# Shaping an antibody against a bacterial transposon-transfer assisting protein

A phenylalanine near the N-terminus of the target, a bacterial transposon-transfer assisting protein, is touched by both chains of the antibody Fv studied here. All structures and outcomes below are computed predictions, not measurements.

Target sequence: MGQFNFEETNLICCYRKKTRADTVAAITAALPHMETEIQELAERTAEKLKKLTEDEFAGLVFLPAEDME

Starting design: VH: QVQLVQSGAEVKKPGASVKVSCKGSGYTFTGLDIHWVRQAPGQRLEWIGEIDPGDGYTRYNQKFKGRVTLTVDISASTAYMELSSLRSEDTAVYYCARENFNIFAFDIWGQGTLVTVSS VL: DVVMTQSPLSLPVTPGEPASISCRSSQSPVYGKIKSVVNWYLQKPGQSPQLLIYGASNRFSGVPDRFSGSGSGTDFTLKISRVEAEDVGVYYCMQMLILSDTFGQGTKVEIK

This is the structural model for those sequences.
């Protein structure tokens, strides 16, 4: 079951690390460098990630239409 | 059967507002985003915005800045689009559509609501 | 702003013949590995749009295999290997982007 829409998924893929905690930290560290319109999306995405366990995060499969790798 | 059913056609004067409803059935309404798209006569489809029915989070096309408001009534499984300060160029068919989070595409569309803005 | 440009805008075809529709994006998505999510919709006369192809090349459930999509980056193509009368309507490509979603102008396919 997908929990994340397209733009949230795209953001996670950009900053994905091995763990959920490190991924959240990477998104958070990038916030000051984001355009204003993206910052709200990034904050929301980080908050949604915090609700996952590390096992749930590890199980996320990001197979968007353009992900060839 | 999954479907989105929209409210009926509206005729409005310039300067008025319109509120179009979109009722979802056959799926967990709060699980997937609702997008709004319009089509003026003879024109291309135009994205208006999206709402997450789970918590009411919205994103809007900047073209509609300050004139569009998306809301939901979870208990009625219904999304709403309100467009204010109507102009004649807002005459269009307005669609709601569901984003499928597994494929990132609009897999279910409402039947459309014609909004006519005329003096 | 990203612009999706379709070609041709009008495509009269003979039944049983192939058809090809191009779609070009003015720029690729800027975030992550997901550079382009391009979908194709068909709007038959008097109907709402319906999904045909998602992710540039994947047929949606129930879509006949005469429809195929291809492309990457900024250039995308929808092909119909043998056009049938029920295929008439306006075909739209659509790009999903972080800030907004953008449709092409549409290509009207009609039987000549």
């Amino acid at each position: 079951m997908g929990q994340f829409n397209f733009e949230e998924t795209n953001l996670i893929c950009c900053y994905r690390k091995k763990t959920r905690a490190d991924t959240v930290a990477a998104i958070t560290a990038a916030l000051p460098h984001m355009e204003t319109e993206i910052q709200e999306l990034a904050e929301r995405t980080a908050e949604k990630l915090k609700k996952l366990t590390e096992d749930e995060f590890a199980g996320l499969v990001f197979l968007p239409a353009e992900d060839m790798e | 059967q999954v479907q989105l059913v929209q409210s009926g056609a509206e005729v409005k004067k310039p300067g008025a507002s319109v509120k179009v409803s979109c009722k979802g059935s056959g799926y967990t309404f709060t699980g997937l985003d609702i997008h709004w798209v319009r089509q003026a006569p003879g024109q291309r489809l135009e994205w208006i915005g999206e709402i997450d029915p789970g918590d009411g989070y919205t994103r809007y096309n900047q073209k509609f800045k300050g004139r569009v408001t998306l809301t939901v009534d979870i208990s009625a499984s219904t999304a709403y689009m309100e467009l204010s300060s109507l102009r004649s160029e807002d005459t269009a068919v307005y669609y709601c559509a569901r984003e499928n989070f597994n494929i990132f595409a609009f897999d279910i569309w409402g039947q459309g609501t014609l909004v006519t803005v005329s003096s | 702003d990203v612009v999706m440009t379709q070609s041709p805008l009008s495509l009269p075809v003979t039944p049983g013949e192939p058809a090809s529709i191009s779609c070009r994006s003015s720029q690729s998505p800027v975030y992550g590995k997901i550079k382009s999510v391009v979908n194709w919709y068909l709007q038959k006369p008097g109907q709402s749009p319906q999904l045909l192809i998602y992710g540039a090349s994947n047929r949606f459930s129930g879509v006949p295999d005469r429809f195929s999509g291809s492309g990457s980056g900024t250039d995308f193509t929808l092909k119909i290997s043998r056009v049938e009368a029920e295929d008439v309507g306006v075909y739209y490509c659509m790009q999903m982007l972080i800030l907004s979603d953008t449709f092409g102008q549409g290509t009207k396919v009609e039987i000549k």

Numbering runs sequentially along each chain rather than by an antibody scheme. Antibody residues are marked heavy or light, and unmarked residues belong to the target. Each design is built on and compared with the current lead, initially the starting design.

## Design 1

Heavy Glu99 in CDR-H3 hydrogen-bonds to the Phe6 backbone but lies near the like-charged Glu7, so what does heavy Glu99Ser do? Computed binding goes down. No reliable pose emerges, though serine may be too short to reach that backbone.

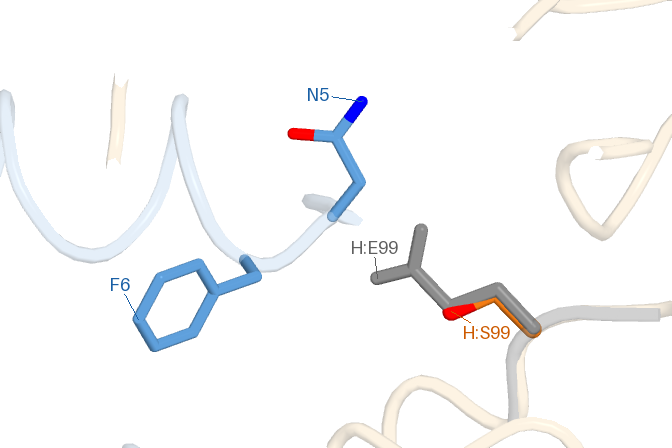
Heavy Glu99Ser, with the old side chain gray, the new one orange, and target Asn5 and Phe6 blue. In every panel, a dashed line is a polar contact in that particular model; the text counts only contacts that most of the models share.

## Design 2

What follows from heavy Phe101Ser, which removes a CDR-H3 ring lying along Gly2, Gln3, Phe4 and Asn5? The design ranks lower. Serine only grazes Gly2 and Phe4, suggesting that this stretch needs a broad surface against it.

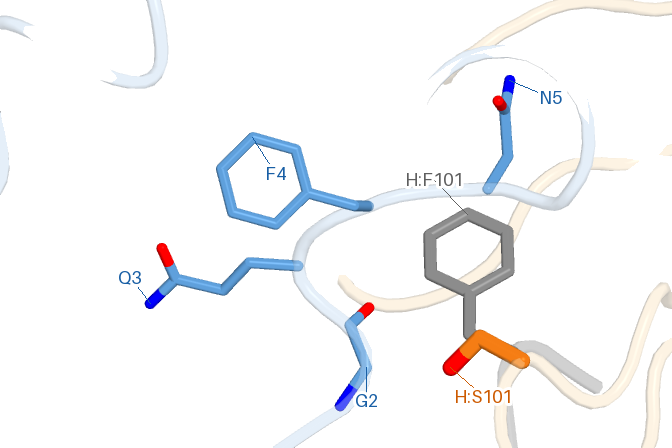
Heavy Phe101Ser beside target Gly2 through Asn5.

## Design 3

Light Tyr31 in CDR-L1 has no consistent partner, so does light Tyr31Trp make a difference? The ranking hardly moves. Tryptophan reaches Leu11, Met34 and Ile38, but these contacts bring no evident gain.

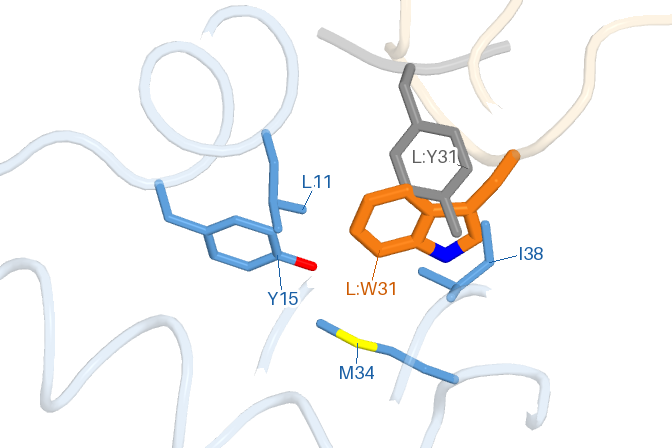
Light Tyr31Trp near target Leu11, Met34 and Ile38, with the old binder overlaid on the new pose.

## Design 4

Heavy Tyr57 in CDR-H2 rests against Glu40 and Arg44; how does heavy Tyr57Leu fare? The swap is expected to hurt. Its pose is uncertain, but a flat ring plausibly supports arginine better than branched leucine does.

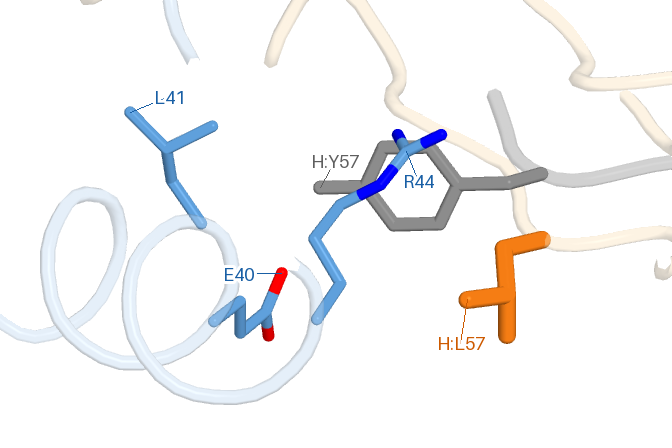
Heavy Tyr57Leu with target Glu40, Leu41 and Arg44.

## Design 5

What happens with light Ile34Phe, at a CDR-L1 position touching only Asn10? Computed binding goes up, and this becomes the current lead. The pose shifts, and phenylalanine meets Leu11, Cys14 and Ile38 as well as Asn10, while light Ile98 leaves Ile38. The larger ring probably helps by covering a hydrophobic patch on the target's helices.

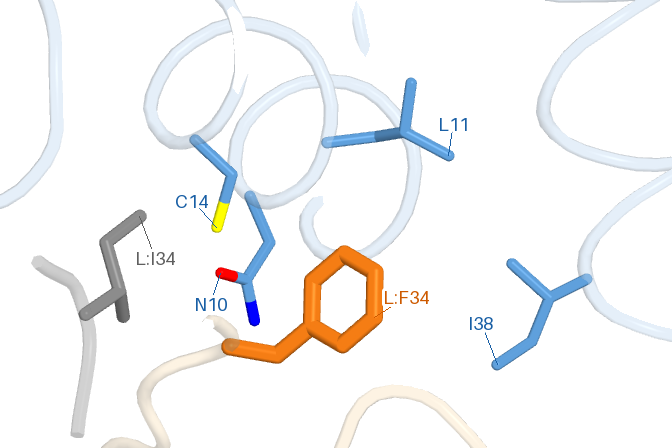
Light Ile34Phe among target Asn10, Leu11, Cys14 and Ile38, with the old binder overlaid on the new pose.

## Design 6

Light Lys35 touches Met68 and hydrogen-bonds through its backbone to Asn10, while light Ile98 in CDR-L3 contacts Glu7 and Leu41. What comes of pairing light Lys35Ser with light Ile98Arg? The design ranks far lower.

In a shifted pose, serine has no lasting contact, and arginine forms a backbone hydrogen bond to Glu7 and a salt bridge with Glu35. These polar links may not repay the lost packing and Asn10 bond, but neither swap can be blamed alone.

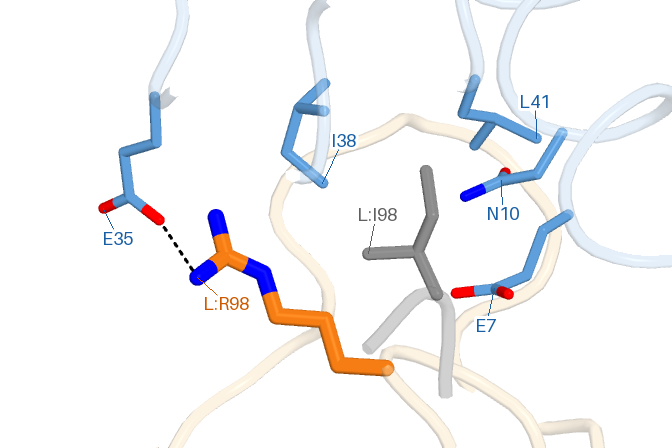
Light Ile98Arg with target Glu7, Glu35, Ile38 and Leu41.

## Design 7

With heavy Tyr57 against Arg44 and light Tyr31 brushing Glu35, how do heavy Tyr57Ser and light Tyr31Arg perform together? Computed binding falls. Serine still touches Arg44, and the new arginine pairs with Glu35. However, heavy Asp52 and heavy Asp55 lose their salt bridges to Arg44, the former turning to Lys48. Disturbing that charged cluster is a likely cost.

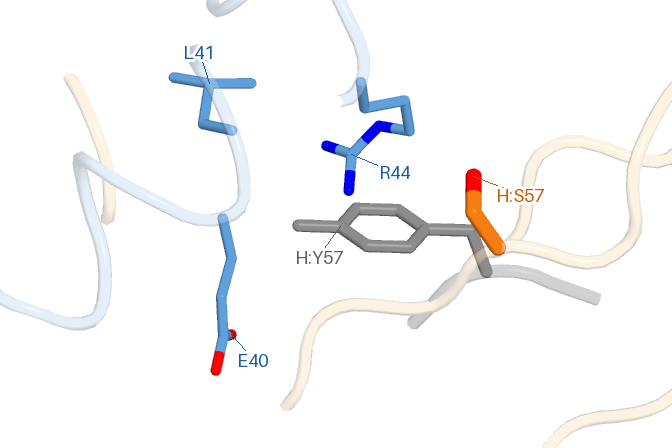
Heavy Tyr57Ser beside target Glu40, Leu41 and Arg44.

## Design 8

Heavy Phe104 in CDR-H3 contacts Asn5, Phe6, Thr9 and Leu63, and light Leu99 in CDR-L3 contacts Glu37 and Ile38. What do heavy Phe104Met and light Leu99Tyr do? Together they are expected to hurt badly.

Methionine misses Leu63, tyrosine adds a hydrogen bond to Glu35, and light Phe34 loses Ile38 as the pose moves. Either the missing heavy-chain ring or the added light-chain bulk could spoil the fit.

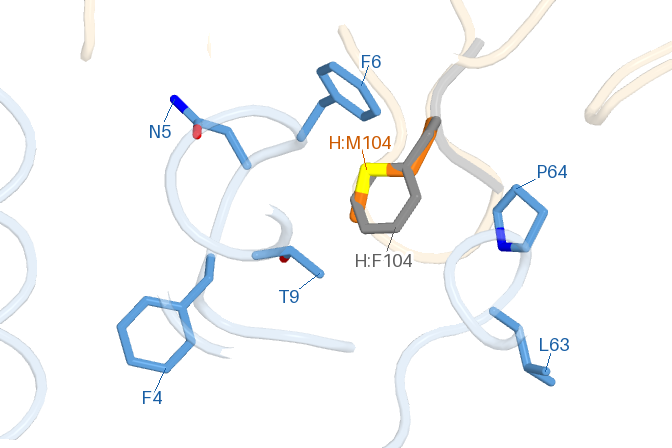
Heavy Phe104Met with target Asn5, Phe6, Thr9 and Leu63.

## Design 9

Does light Lys35Arg matter, given the lysine's Met68 contact and backbone bond to Asn10? Computed binding stays about level. The Met68 contact goes, but the hydrogen bond survives, presumably because it does not use the side chain.

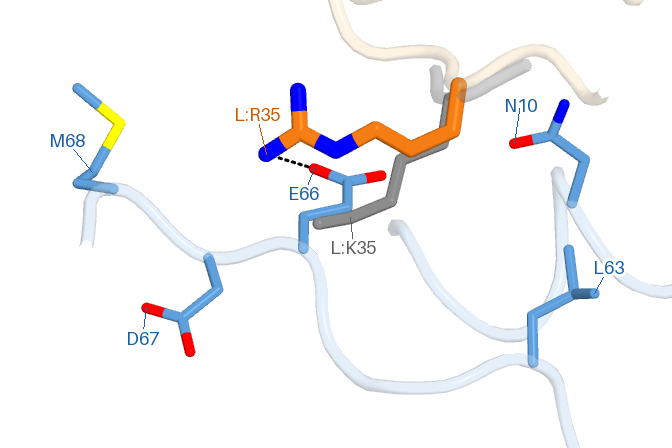
Light Lys35Arg near target Asn10 and Met68.

## Design 10

Heavy Arg59 in CDR-H2 lies against Glu7 and forms a salt bridge with it, while light Ile98 touches Glu7 and Leu41. Where do heavy Arg59Lys and light Ile98Lys leave the design? It ranks below the current lead.

Heavy Lys59 keeps only the salt bridge, and light Lys98 moves to Ile38, which light Leu99 releases. Poorer packing around Glu7 and Leu41 may be responsible, through either swap.

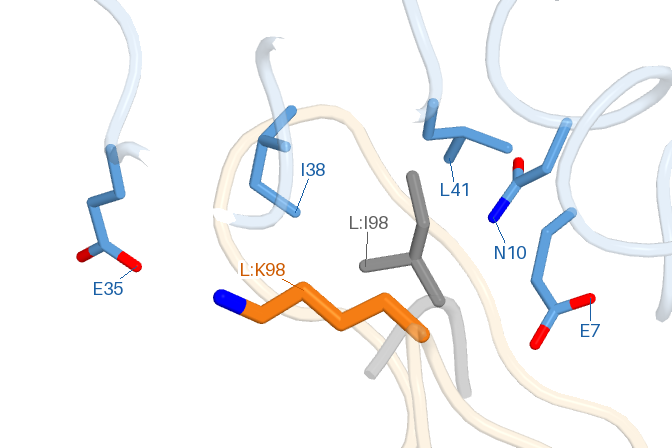
Light Ile98Lys with target Glu7, Ile38 and Leu41.

## Design 11

Light Leu97 in CDR-L3 merely skims Phe6 and Glu7, so what does light Leu97Ser change? The swap is expected to help, and it joins the current lead. Serine itself just brushes Phe6, while light Ile98 regains Ile38 and light Leu99 loses Glu37. The contacts offer no clear explanation, though a small polar residue may let the loop settle.

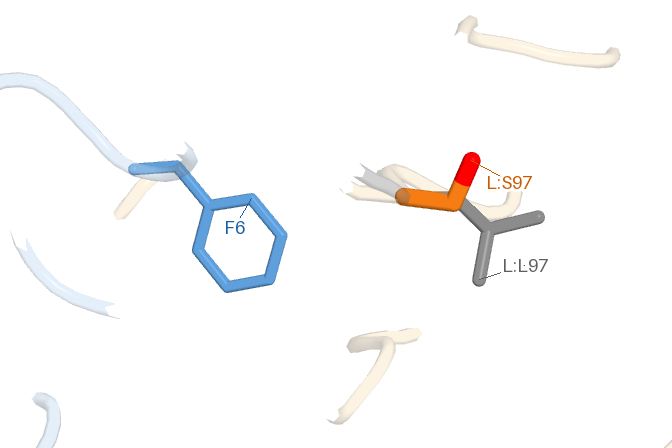
Light Leu97Ser beside target Phe6.

## Design 12

Light Tyr31 now touches and hydrogen-bonds to Glu35, and light Lys35 retains its backbone bond to Asn10. What about light Tyr31His with light Lys35Leu? The pair ranks about the same. Histidine contacts Glu35 and Ile38, while leucine keeps the Asn10 bond and adds Glu66. Both positions seem tolerant, unless their effects cancel.

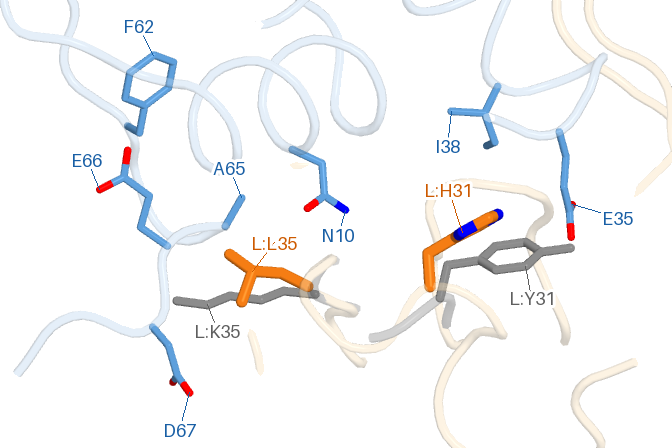
Light Tyr31His and light Lys35Leu with target Asn10, Glu35, Ile38 and Glu66.

## Design 13

How does light Ile98Pro fare, replacing a side chain now seated against Ile38 and Leu41? Computed binding drops. Proline makes only glancing contact with Phe6, Glu7 and Asn10. It probably lacks the reach for the hydrophobic pair, and may also constrain the loop.

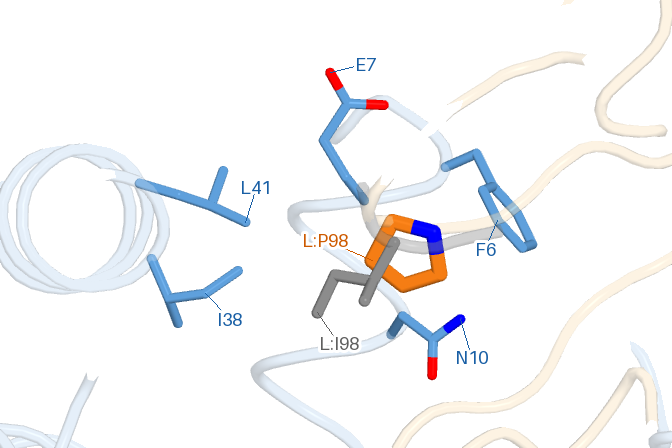
Light Ile98Pro among target Phe6, Glu7, Asn10, Ile38 and Leu41.

## Design 14

What does light Tyr31Arg do alone, in place of the tyrosine bonded to Glu35? Computed binding is essentially unchanged. Arginine finds no stable partner, and light Ile98 loses Ile38. This hints that heavy Tyr57Ser caused the decline in design 7, although the lead has changed since.

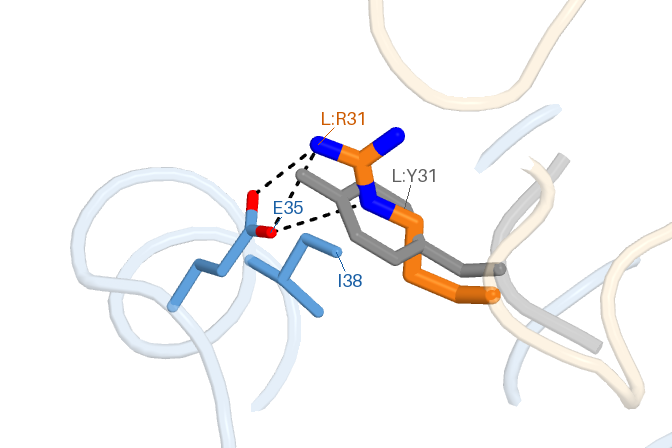
Light Tyr31Arg near target Glu35 and Ile38.

## Design 15

Light Val37 in CDR-L1 touches Phe6, whereas light Asp101 in CDR-L3 has no regular contact. What results from light Val37Leu with light Asp101Phe? The design ranks higher and becomes the current lead.

Leucine stays on Phe6, and phenylalanine lies against Glu7. Light Tyr31 gains Ile38 as light Ile98 loses it, and heavy Arg59 gives up its packing against Glu7. A fuller fit around Phe6 or one less negative charge near Glu7 could help, but the swaps are not tested separately.

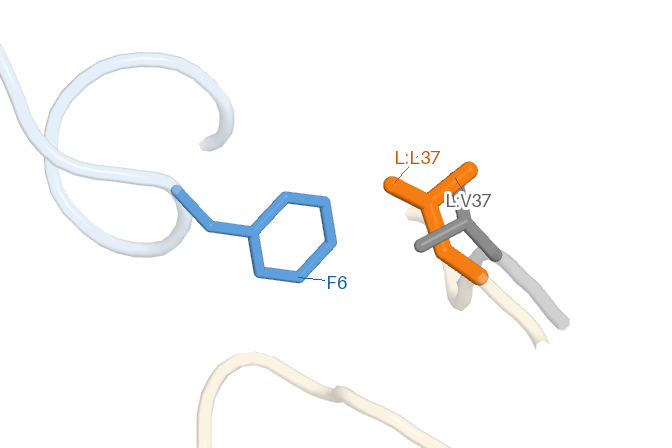
Light Val37Leu beside target Phe6.

## Design 16

Heavy Glu99 touches Asn5 and bonds to the Phe6 backbone, still close to Glu7; what does heavy Glu99Tyr do? Computed binding goes down sharply. Tyrosine keeps the Asn5 contact and the Phe6 bond, but heavy Asp33 loses its hydrogen bond to Asn5, and heavy Phe104 also parts from Asn5. The ring probably crowds its neighbours. Since serine also ranks lower, fit appears to matter more here than relieving charge repulsion.

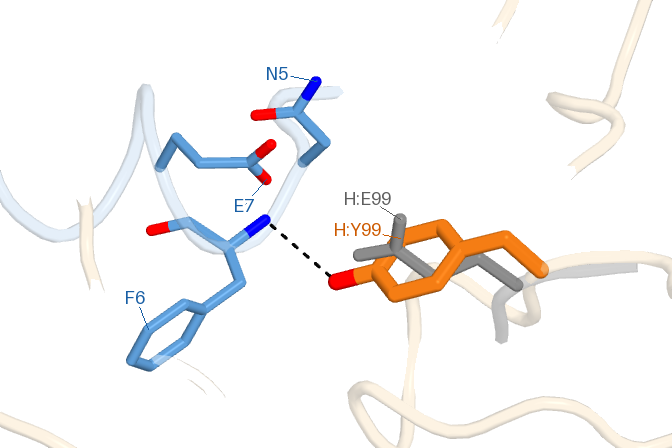
Heavy Glu99Tyr with target Asn5, Phe6 and Glu7.

## What the predictions favor

Design 15 is the best overall and ranks far above the start, with a confidently predicted interface. It carries the light-chain swaps Ile34Phe, Val37Leu, Leu97Ser and Asp101Phe.

Final design: VH: QVQLVQSGAEVKKPGASVKVSCKGSGYTFTGLDIHWVRQAPGQRLEWIGEIDPGDGYTRYNQKFKGRVTLTVDISASTAYMELSSLRSEDTAVYYCARENFNIFAFDIWGQGTLVTVSS VL: DVVMTQSPLSLPVTPGEPASISCRSSQSPVYGKFKSLVNWYLQKPGQSPQLLIYGASNRFSGVPDRFSGSGSGTDFTLKISRVEAEDVGVYYCMQMSILSFTFGQGTKVEIK

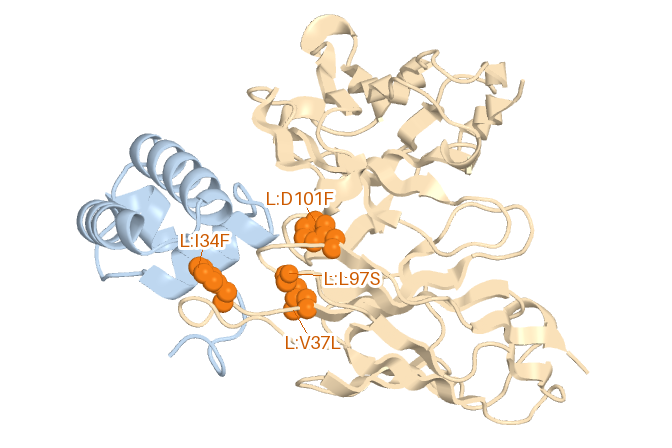
The final complex, with the target pale blue, the antibody pale orange and side chains that differ from the start as orange spheres.

Around Asn5 and Phe6, the predictions favor glutamate at heavy 99 and a ring at heavy 101, supported by heavy Asp33 and heavy Phe104. Light Leu37 and light Met96 add hydrophobic contact with Phe6. Glu7 meets positively charged heavy Arg59 and the ring of light Phe101, while Arg44 is best served by heavy Tyr57 alongside the aspartates at heavy 52 and 55.

Across Leu11, Cys14, Ile38 and Leu41, they favor an aromatic residue at light 34 and aliphatic ones at light 98 and 99, with a small serine at light 97. Light 31 tolerates varied side chains, as does light 35 where its backbone bond to Asn10 persists.

The predictions argue against much smaller or bulkier residues at heavy 99, removing the rings at heavy 57 or 101, and proline at light 98. Positive charge at light 98, methionine at heavy 104 and tyrosine at light 99 also look unfavorable, though that evidence comes only from paired swaps.